Substitutions in a minibinder against cyanobacterial RbcX

The target was RbcX from Cyanophyceae, an assembly chaperone for Rubisco.

Target sequence: MDIKRSTKSISSMLINFLTYEAVKTVHEQLLETDRLKALWFNQFSTREKIQNGELYIKELLEVHQDLAFRIMTVREHLANEILDFIPEMTRTGIQQSNMQLRCQHLDRIMTTQASEGYAECENLEPELEITADEPEGDRAST

Starting design: DEEDDDIFQDPEILLEFFEQVLQQYLIIAKEIKNNDDGDDDDGDELYAAYNFARRALRVIERMLRRRIRKRRREEEEERRR

The predicted pose of the binder on its target:
Amino acid sequence: MDIKRSTKSISSMLINFLTYEAVKTVHEQLLETDRLKALWFNQFSTREKIQNGELYIKELLEVHQDLAFRIMTVREHLANEILDFIPEMTRTGIQQSNMQLRCQHLDRIMTTQASEGYAECENLEPELEITADEPEGDRAST
Amino acid sequence: DEEDDDIFQDPEILLEFFEQVLQQYLIIAKEIKNNDDGDDDDGDELYAAYNFARRALRVIERMLRRRIRKRRREEEEERRR
């Protein structure tokens, strides 16, 4: 038996579990703020999909990226909250997977735009002059 | 749809995750028994994997207990009304 494979498998199972807990948390929040979205989210979240958290997030990114990003954030937060009980490999695994999923999503978007218009943007600065592509965070910095 | 298909309320989903990790734990425990007579240095790695699986099971168990206690409190509050 390959011991490193078994440890990686257990870490993946823990990541799936924490992803499920994050999905439950987001669903509970939706029930209080947007019941129609909560209903859709419940229908999207089938028993079979929830067993593989990484694939679940990839599929959700394709149809509802905002919820997918929320789940990634919440599962990372959950992993940090139970740090005393969670193996360090799982916590760093969630952080690395979240970064990889975000990067793959950006690459997919950029590739779609590139294949659509190969004429190349003339390398002018992007029209989105947003020096900080931050969320609609408040402008108050103090 | 009915609440019976609601994965968010179904404790069996959490038990499925627990069983997955438990199966890996049992596999590792069996390998520890088989490797006990070996002179490989894999014994330390195998024991580390065993402890890793035990900590994983404890994490899932604690979350299950929190969900069960939460549900019991909600049922008790419903009865008091």

The starting design was an 81-residue minibinder that met the target with an N-terminal loop and two helices. The loop lay against the target's Y20, K24 and R47. Helix 1 ran from the target's Y20 past M13 to M1, while helix 2 stretched from the target's I3 past L14 and F85 to E28. All structures and outcomes here were computed by a structure prediction model, not measured, and real binding may differ.

Round 1. The I13A variant probably bound the target far worse. In helix 1, the binder's I13 had rested against the target's Y20 and R47, and with alanine there the complex could not be modelled reliably. A methyl group was presumably too small to cover the aromatic ring and the arginine's hydrocarbon stem. The starting design remained the running best.

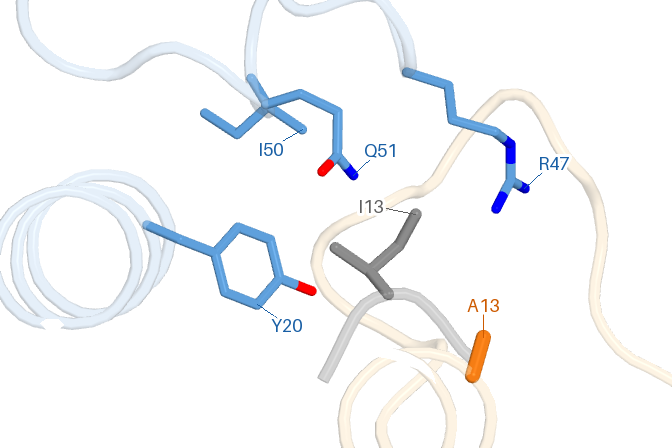
I13A overlaid on the earlier design's pose near target Y20, R47, I50 and Q51, with the old side chain gray, the new one orange and target residues blue. Throughout, dashed lines are the polar contacts of just the one model drawn; the text goes by what most predictions agree on, which may be fewer bonds.

Round 2. All told, the E16D variant was predicted to bind about as well as before. In helix 1, E16 had formed a salt bridge with the target's R47 and a hydrogen bond with Q51, and the shorter aspartate only grazed them. Small shifts elsewhere, including the binder's I13 reaching target I50, may have compensated, or these polar contacts may have mattered little. The substitution was not kept.

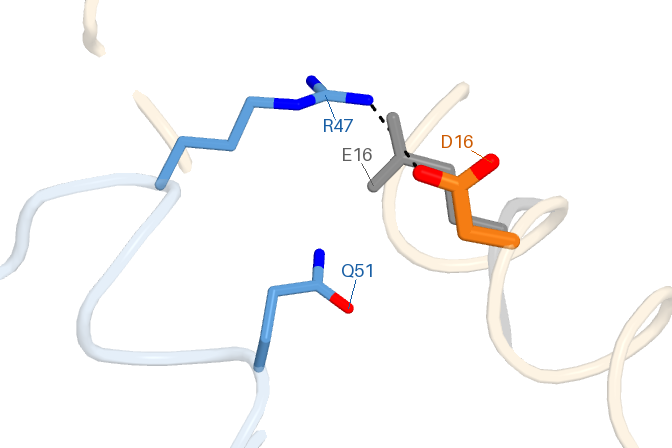
E16D beside the target's R47 and Q51.

Round 3. In silico, I7S, I13L, A53L and K70T together lowered affinity sharply. No dependable arrangement of the chains emerged. The binder's I7 had lain against target S45, R47 and I50, I13 against Y20 and R47, and A53 just within reach of I10, while K70 had paired with E28. Lost hydrophobic cover, crowding or the missing salt bridge could each have contributed, and the set was dropped.

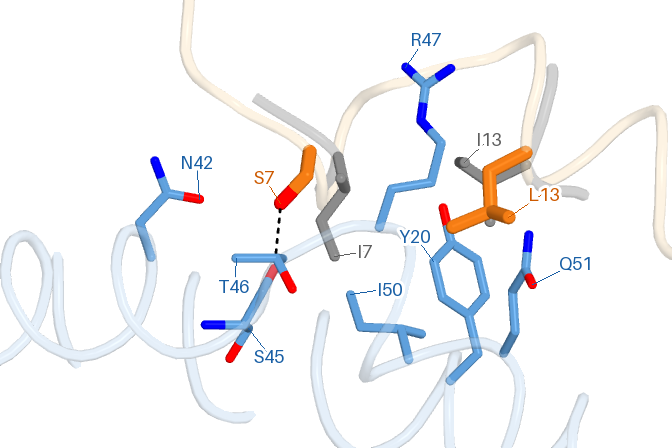
I7S and I13L near the target's Y20, S45, R47 and I50.

Round 4. The A53Q variant was likely to bind far less avidly than the running best. The binder's A53, in helix 2, had only brushed the target's I10, yet glutamine there left the binding mode unresolved. So light a contact explained little, though the site may have lacked room for a larger side chain. Alanine stayed.

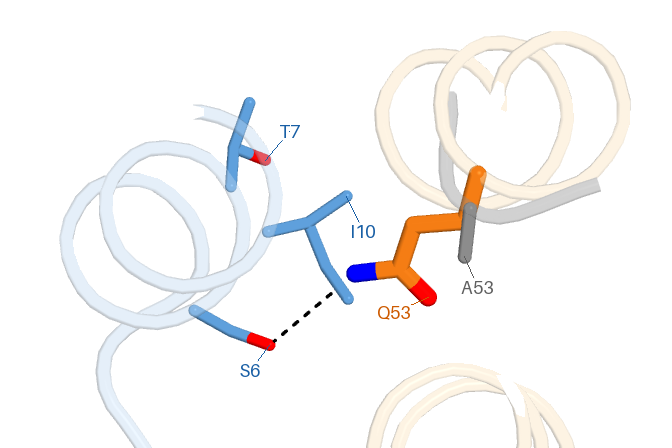
A53Q near the target's S6, T7 and I10.

Round 5. For this binder, Q20K, Q24E, A48R and M63Q together greatly helped predicted binding. In helix 1, Q24 had touched the target's I10 and M13, whereas E24 lay along S6, S9 and I10 and hydrogen-bonded to both serines. The binder's K20 still met target M13, Q63 still met target F17 and E21, and R48 made no lasting contact. The binder's V21 and F52 also gained the target's I10 and L14, respectively, although a few contacts lapsed elsewhere. A carboxylate accepting bonds from serine hydroxyls was a plausible source of the gain, but no substitution was isolated. All four were carried forward in the new running best.

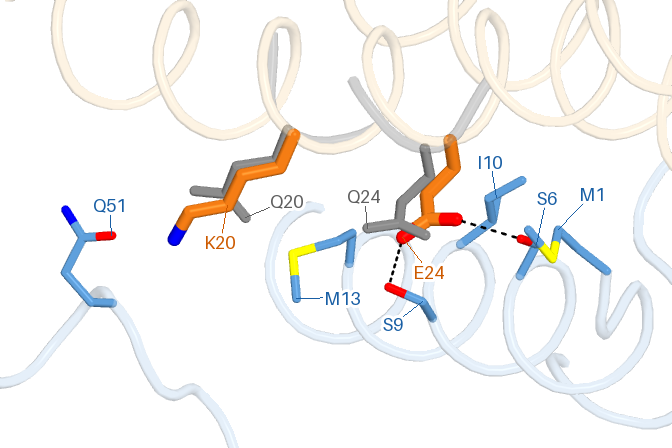
Q24E and Q20K with the target's S6, S9, I10 and M13.

Round 6. Under I7Y, E24F, V59M and Q63K, predicted binding was much worse. The binder could not be placed with any certainty. Phenylalanine could not reproduce E24's hydrogen bonds to target S6 and S9. Larger side chains also replaced the binder's I7, next to target I50, and V59, next to target F17, I82 and F85, while lysine replaced Q63 beside target E21. Their separate effects were unknown, and none was kept.

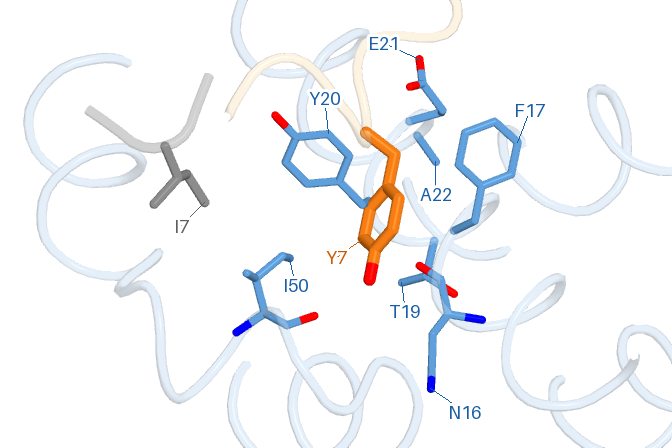
I7Y superimposed on the earlier design's pose, near the target's F17, Y20 and I50.

Round 7. The F52A variant probably bound the target much worse. From helix 2, the F52 ring had spanned the target's T7, I10, S11, L14, I86 and P87, of which alanine reached only P87. The binder's A53 moved against target I10, but V21 lost that residue and E24 lost its bond to target S9. Emptying this largely hydrophobic pocket seemed to unsettle helix 1 too. F52 was retained.

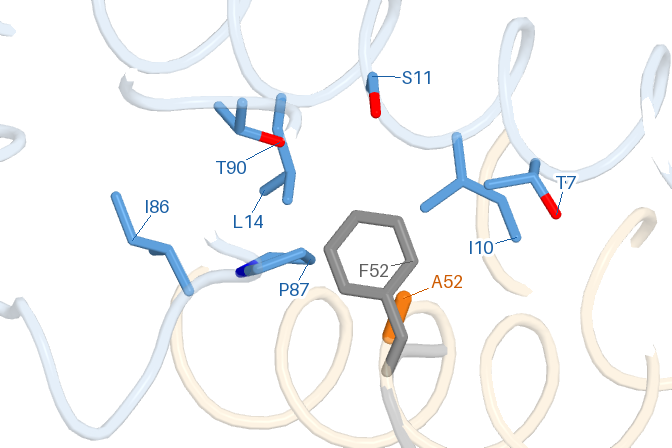
F52A among the target's T7, I10, S11, L14, I86 and P87.

Round 8. All told, the L14P variant was predicted to bind more weakly. The binder's L14 had covered the target's F17 and Y20, and proline held only Y20. The binder's V59 also lost target F17, and a new salt bridge from R67 to target E28 did not make up the difference. Proline offers less hydrophobic reach and may have strained helix 1. It was not adopted.

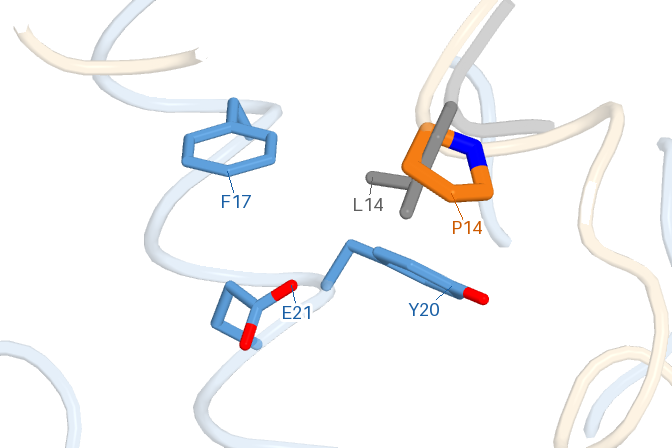
L14P beside the target's F17, Y20 and E21.

Round 9. In silico, I7A, F8E, F17V and I60K caused a large fall in affinity. The model found no convincing complex. The binder's I7 and F8 had seated the loop, with F8 against target V23, K24, H27, N42 and S45, while its F17 and I60 had both touched the target's own F17. Every substitution shrank a hydrophobic side chain or made it charged, so the likely loss of nonpolar packing could not be assigned to one. All were discarded.

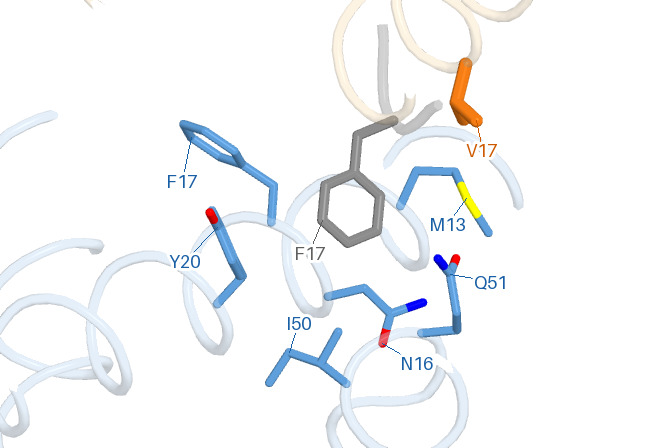
F17V overlaid on the earlier design's pose, facing the target's N16, F17 and Y20.

Round 10. The F52Y variant was likely to bind much less avidly than the running best. Tyrosine kept most of the ring's contacts and added hydrogen bonds to the target's S11 and T90. However, it lost target I86, and the binder's E24 slipped from target S6 and lost its bond to S9. Accommodating the hydroxyl may have displaced the binder, costing more than the new bonds returned. Phenylalanine stayed.

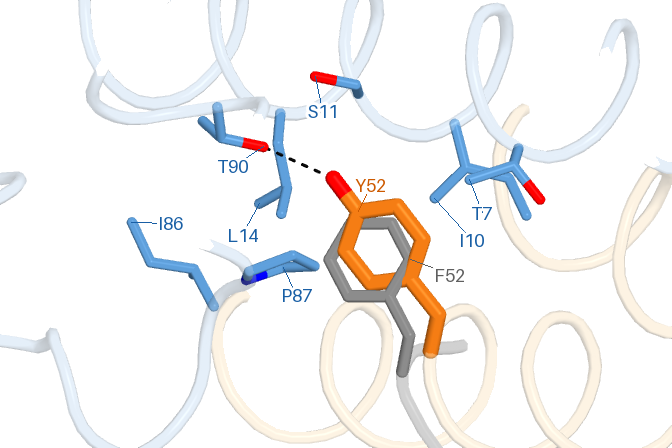
F52Y with the target's I10, S11, L14, I86 and T90.

Round 11. For this binder, F17S severely hindered predicted binding. The binder's F17, in helix 1, had nestled against the target's N16, F17 and Y20, and with serine no well-defined complex remained. A small polar side chain presumably left that aromatic surface uncovered. The running best was unchanged.

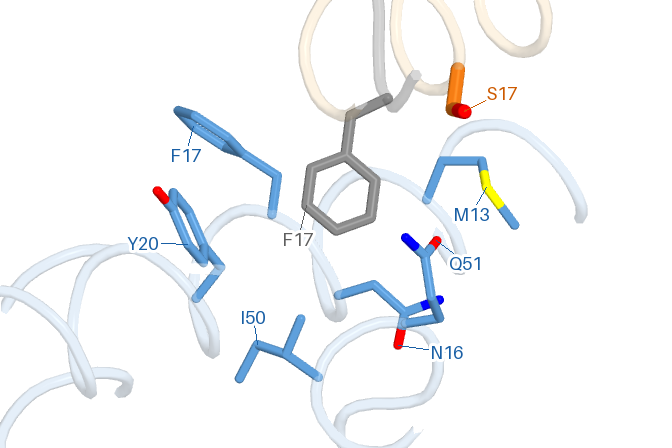
F17S set onto the earlier design's pose, near the target's N16, F17 and Y20.

Round 12. Under D10E, E24K, E45M and Q63E, modelled binding was far worse. The binder's position became uncertain. D10 had paired with the target's R47, and E45 had touched its I3. Lysine at binder position 24 could not accept hydrogen bonds from the target's serines, and glutamate at 63 would have put a negative charge beside target E21. Either was a plausible but unisolated cause, and the set was rejected.

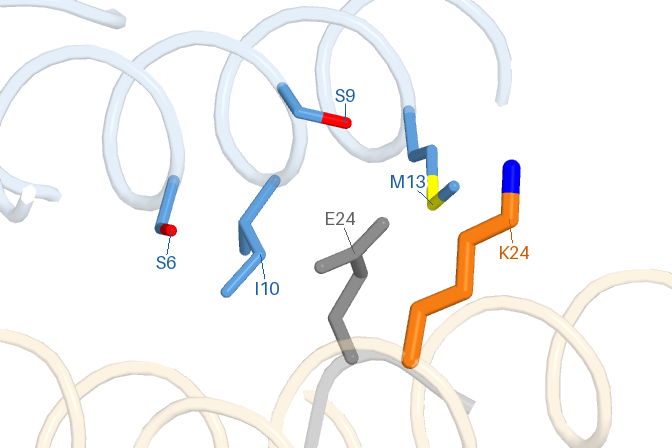
E24K near the target's S6, S9, I10 and M13.

Round 13. The variant with I7L, F8T, D10P and L14F probably bound far worse. It had no trustworthy docked structure. The loop substitutions reshaped the side chain beside target I50, removed the ring beside target V23 and H27, and gave up the charge that paired with target R47. L14F added bulk against the target's F17 and Y20. The damage could not be apportioned, and nothing was carried forward.

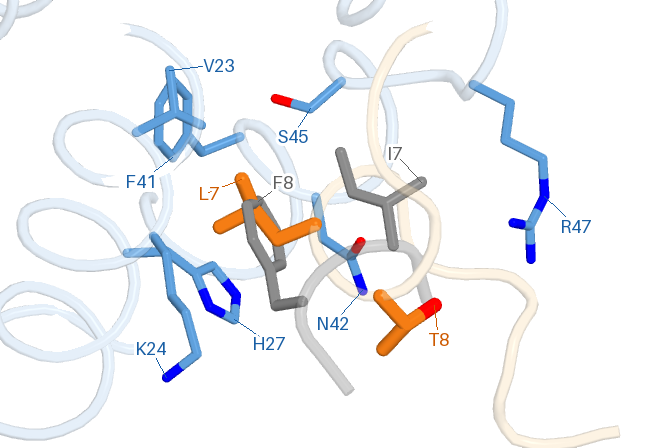
I7L and F8T overlaid on the earlier design's pose, near the target's V23, K24, H27, S45 and R47.

Round 14. All told, the variant with F17Q, I28V, E45S and L46E was expected to bind much more weakly. No reliable placement was found. The binder's I28 had touched target S6, and E45 and L46 had touched target I3. Making the binder's F17 polar echoed round 11 and may have been enough, though a charge in place of L46 could also have hurt. The set was dropped.

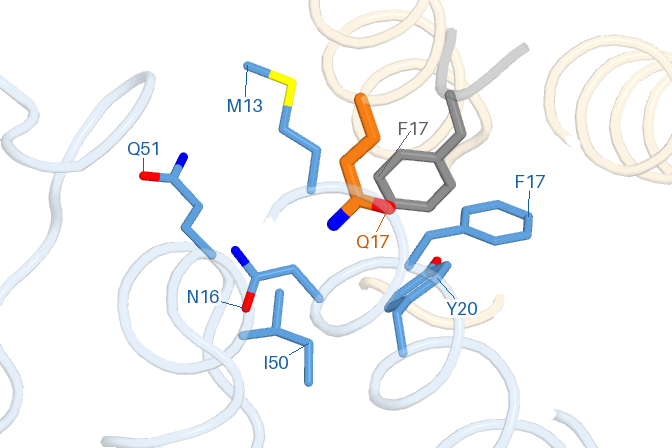
F17Q facing the target's N16, F17 and Y20.

Round 15. In silico, E45P lowered affinity for the target. In helix 2, E45 had leaned on the target's I3, which proline scarcely reached. No other contact changed, so the cost probably came from that lost packing or from proline's constraint on the backbone. E45 was retained.

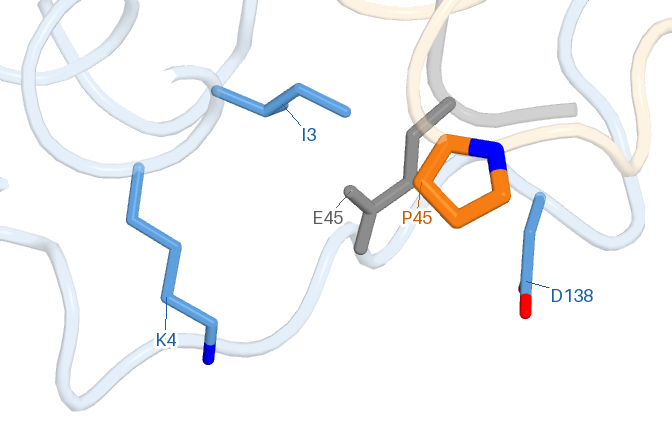
E45P near the target's I3 and K4.

Round 16. The variant with F17M, F52A, I60L and R67Q was likely to bind far less avidly than the running best. The binder's M17 and L60 preserved their predecessors' contacts around target F17, and Q67 hydrogen-bonded to target K24. A52 again touched only target P87. Since F52A alone had been very costly in round 7, it could account for this result, leaving the other substitutions unjudged. None was kept.

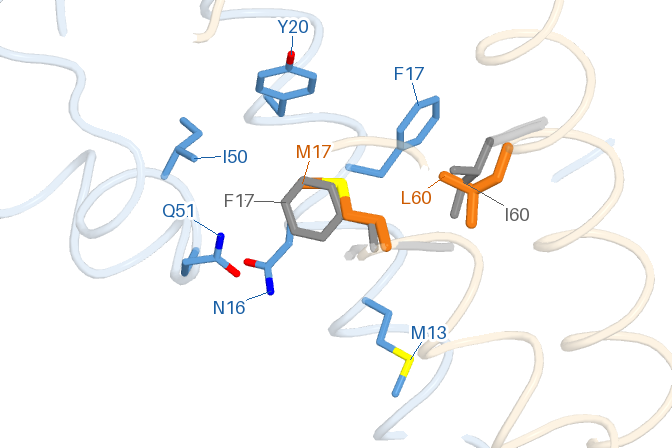
F17M and I60L near the target's M13, N16, F17 and Y20.

Round 17. For this binder, F8L, E31I, L46F and R48F together hindered predicted binding. The binder's L8 held target V23 and H27 but lost K24, N42 and S45. I31 traded target M1 for I3, F46 stayed on I3, and F48 found target M89, while the binder's V59 lost target F85. The added hydrophobic contacts at this edge apparently did not offset the losses, and the set was discarded.

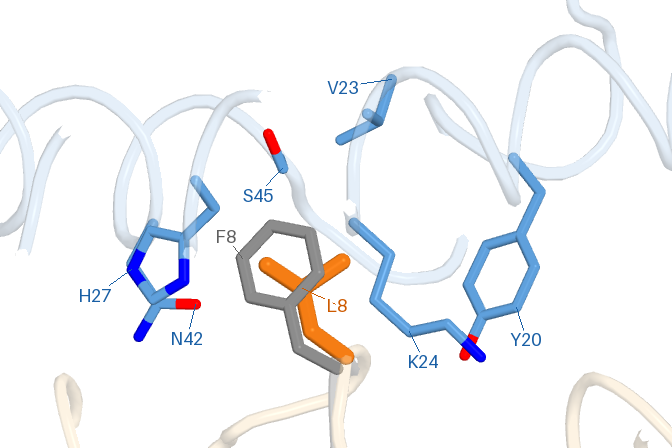
F8L among the target's V23, K24, H27, N42 and S45.

Round 18. Under R67D, predicted binding to the target was better. In helix 2, R67 had held its positive charge close to the target's K24, and aspartate turned that pairing into a salt bridge. This seemed to outweigh both its new proximity to the target's acidic E21 and a lost salt bridge between binder E12 and target R47. The variant became the running best.

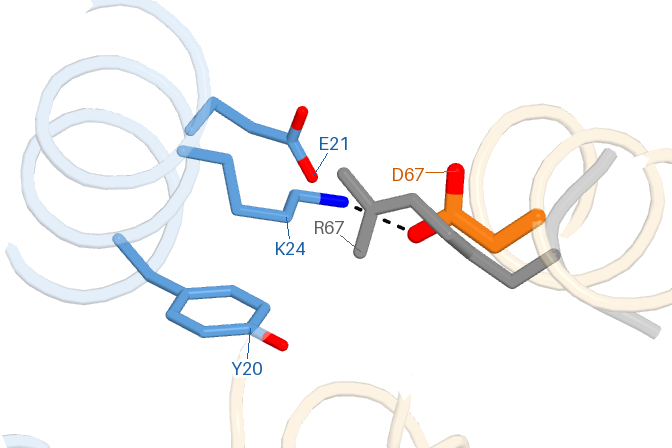
R67D beside the target's Y20, E21 and K24.

The best design overall carried Q20K, Q24E, A48R, M63Q and R67D. It had a confidently modelled interface and was predicted to bind far better than the start.

Final design: DEEDDDIFQDPEILLEFFEKVLQEYLIIAKEIKNNDDGDDDDGDELYRAYNFARRALRVIERQLRRDIRKRRREEEEERRR

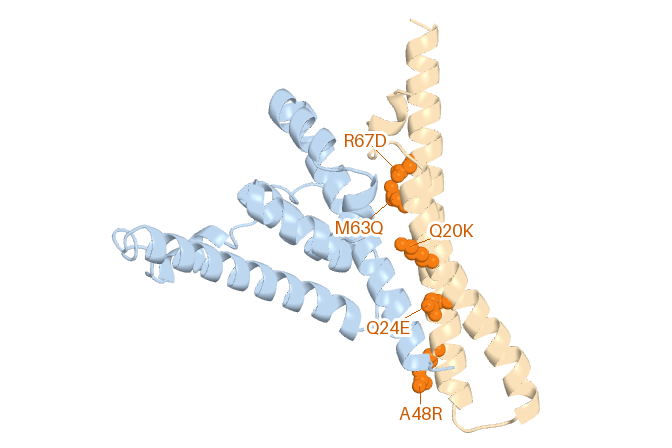
The whole final complex, with the target pale blue, the binder pale orange and side chains that differ from the start as orange spheres.

Overall, the predictions favored hydrophobic cover on two target patches. The aromatic surface of target F17 and Y20 was best served by the binder's I13, L14 and F17. The pocket around target I10, L14 and P87 wanted phenylalanine at binder position 52, with a small alanine beside it at 53. The loop's I7 and F8 also made broad contacts, though they were changed only in combinations.

Around those patches, the predictions favored aspartate at binder position 67, facing target K24. They also favored the set of substitutions that placed glutamate at 24, facing target S6 and S9, whereas glutamate and aspartate did about equally well at 16. They argued against small side chains at binder positions 13, 17 and 52, glutamine at 53, proline at 14 or 45, and tyrosine at 52, even with the extra hydrogen bonds it offered.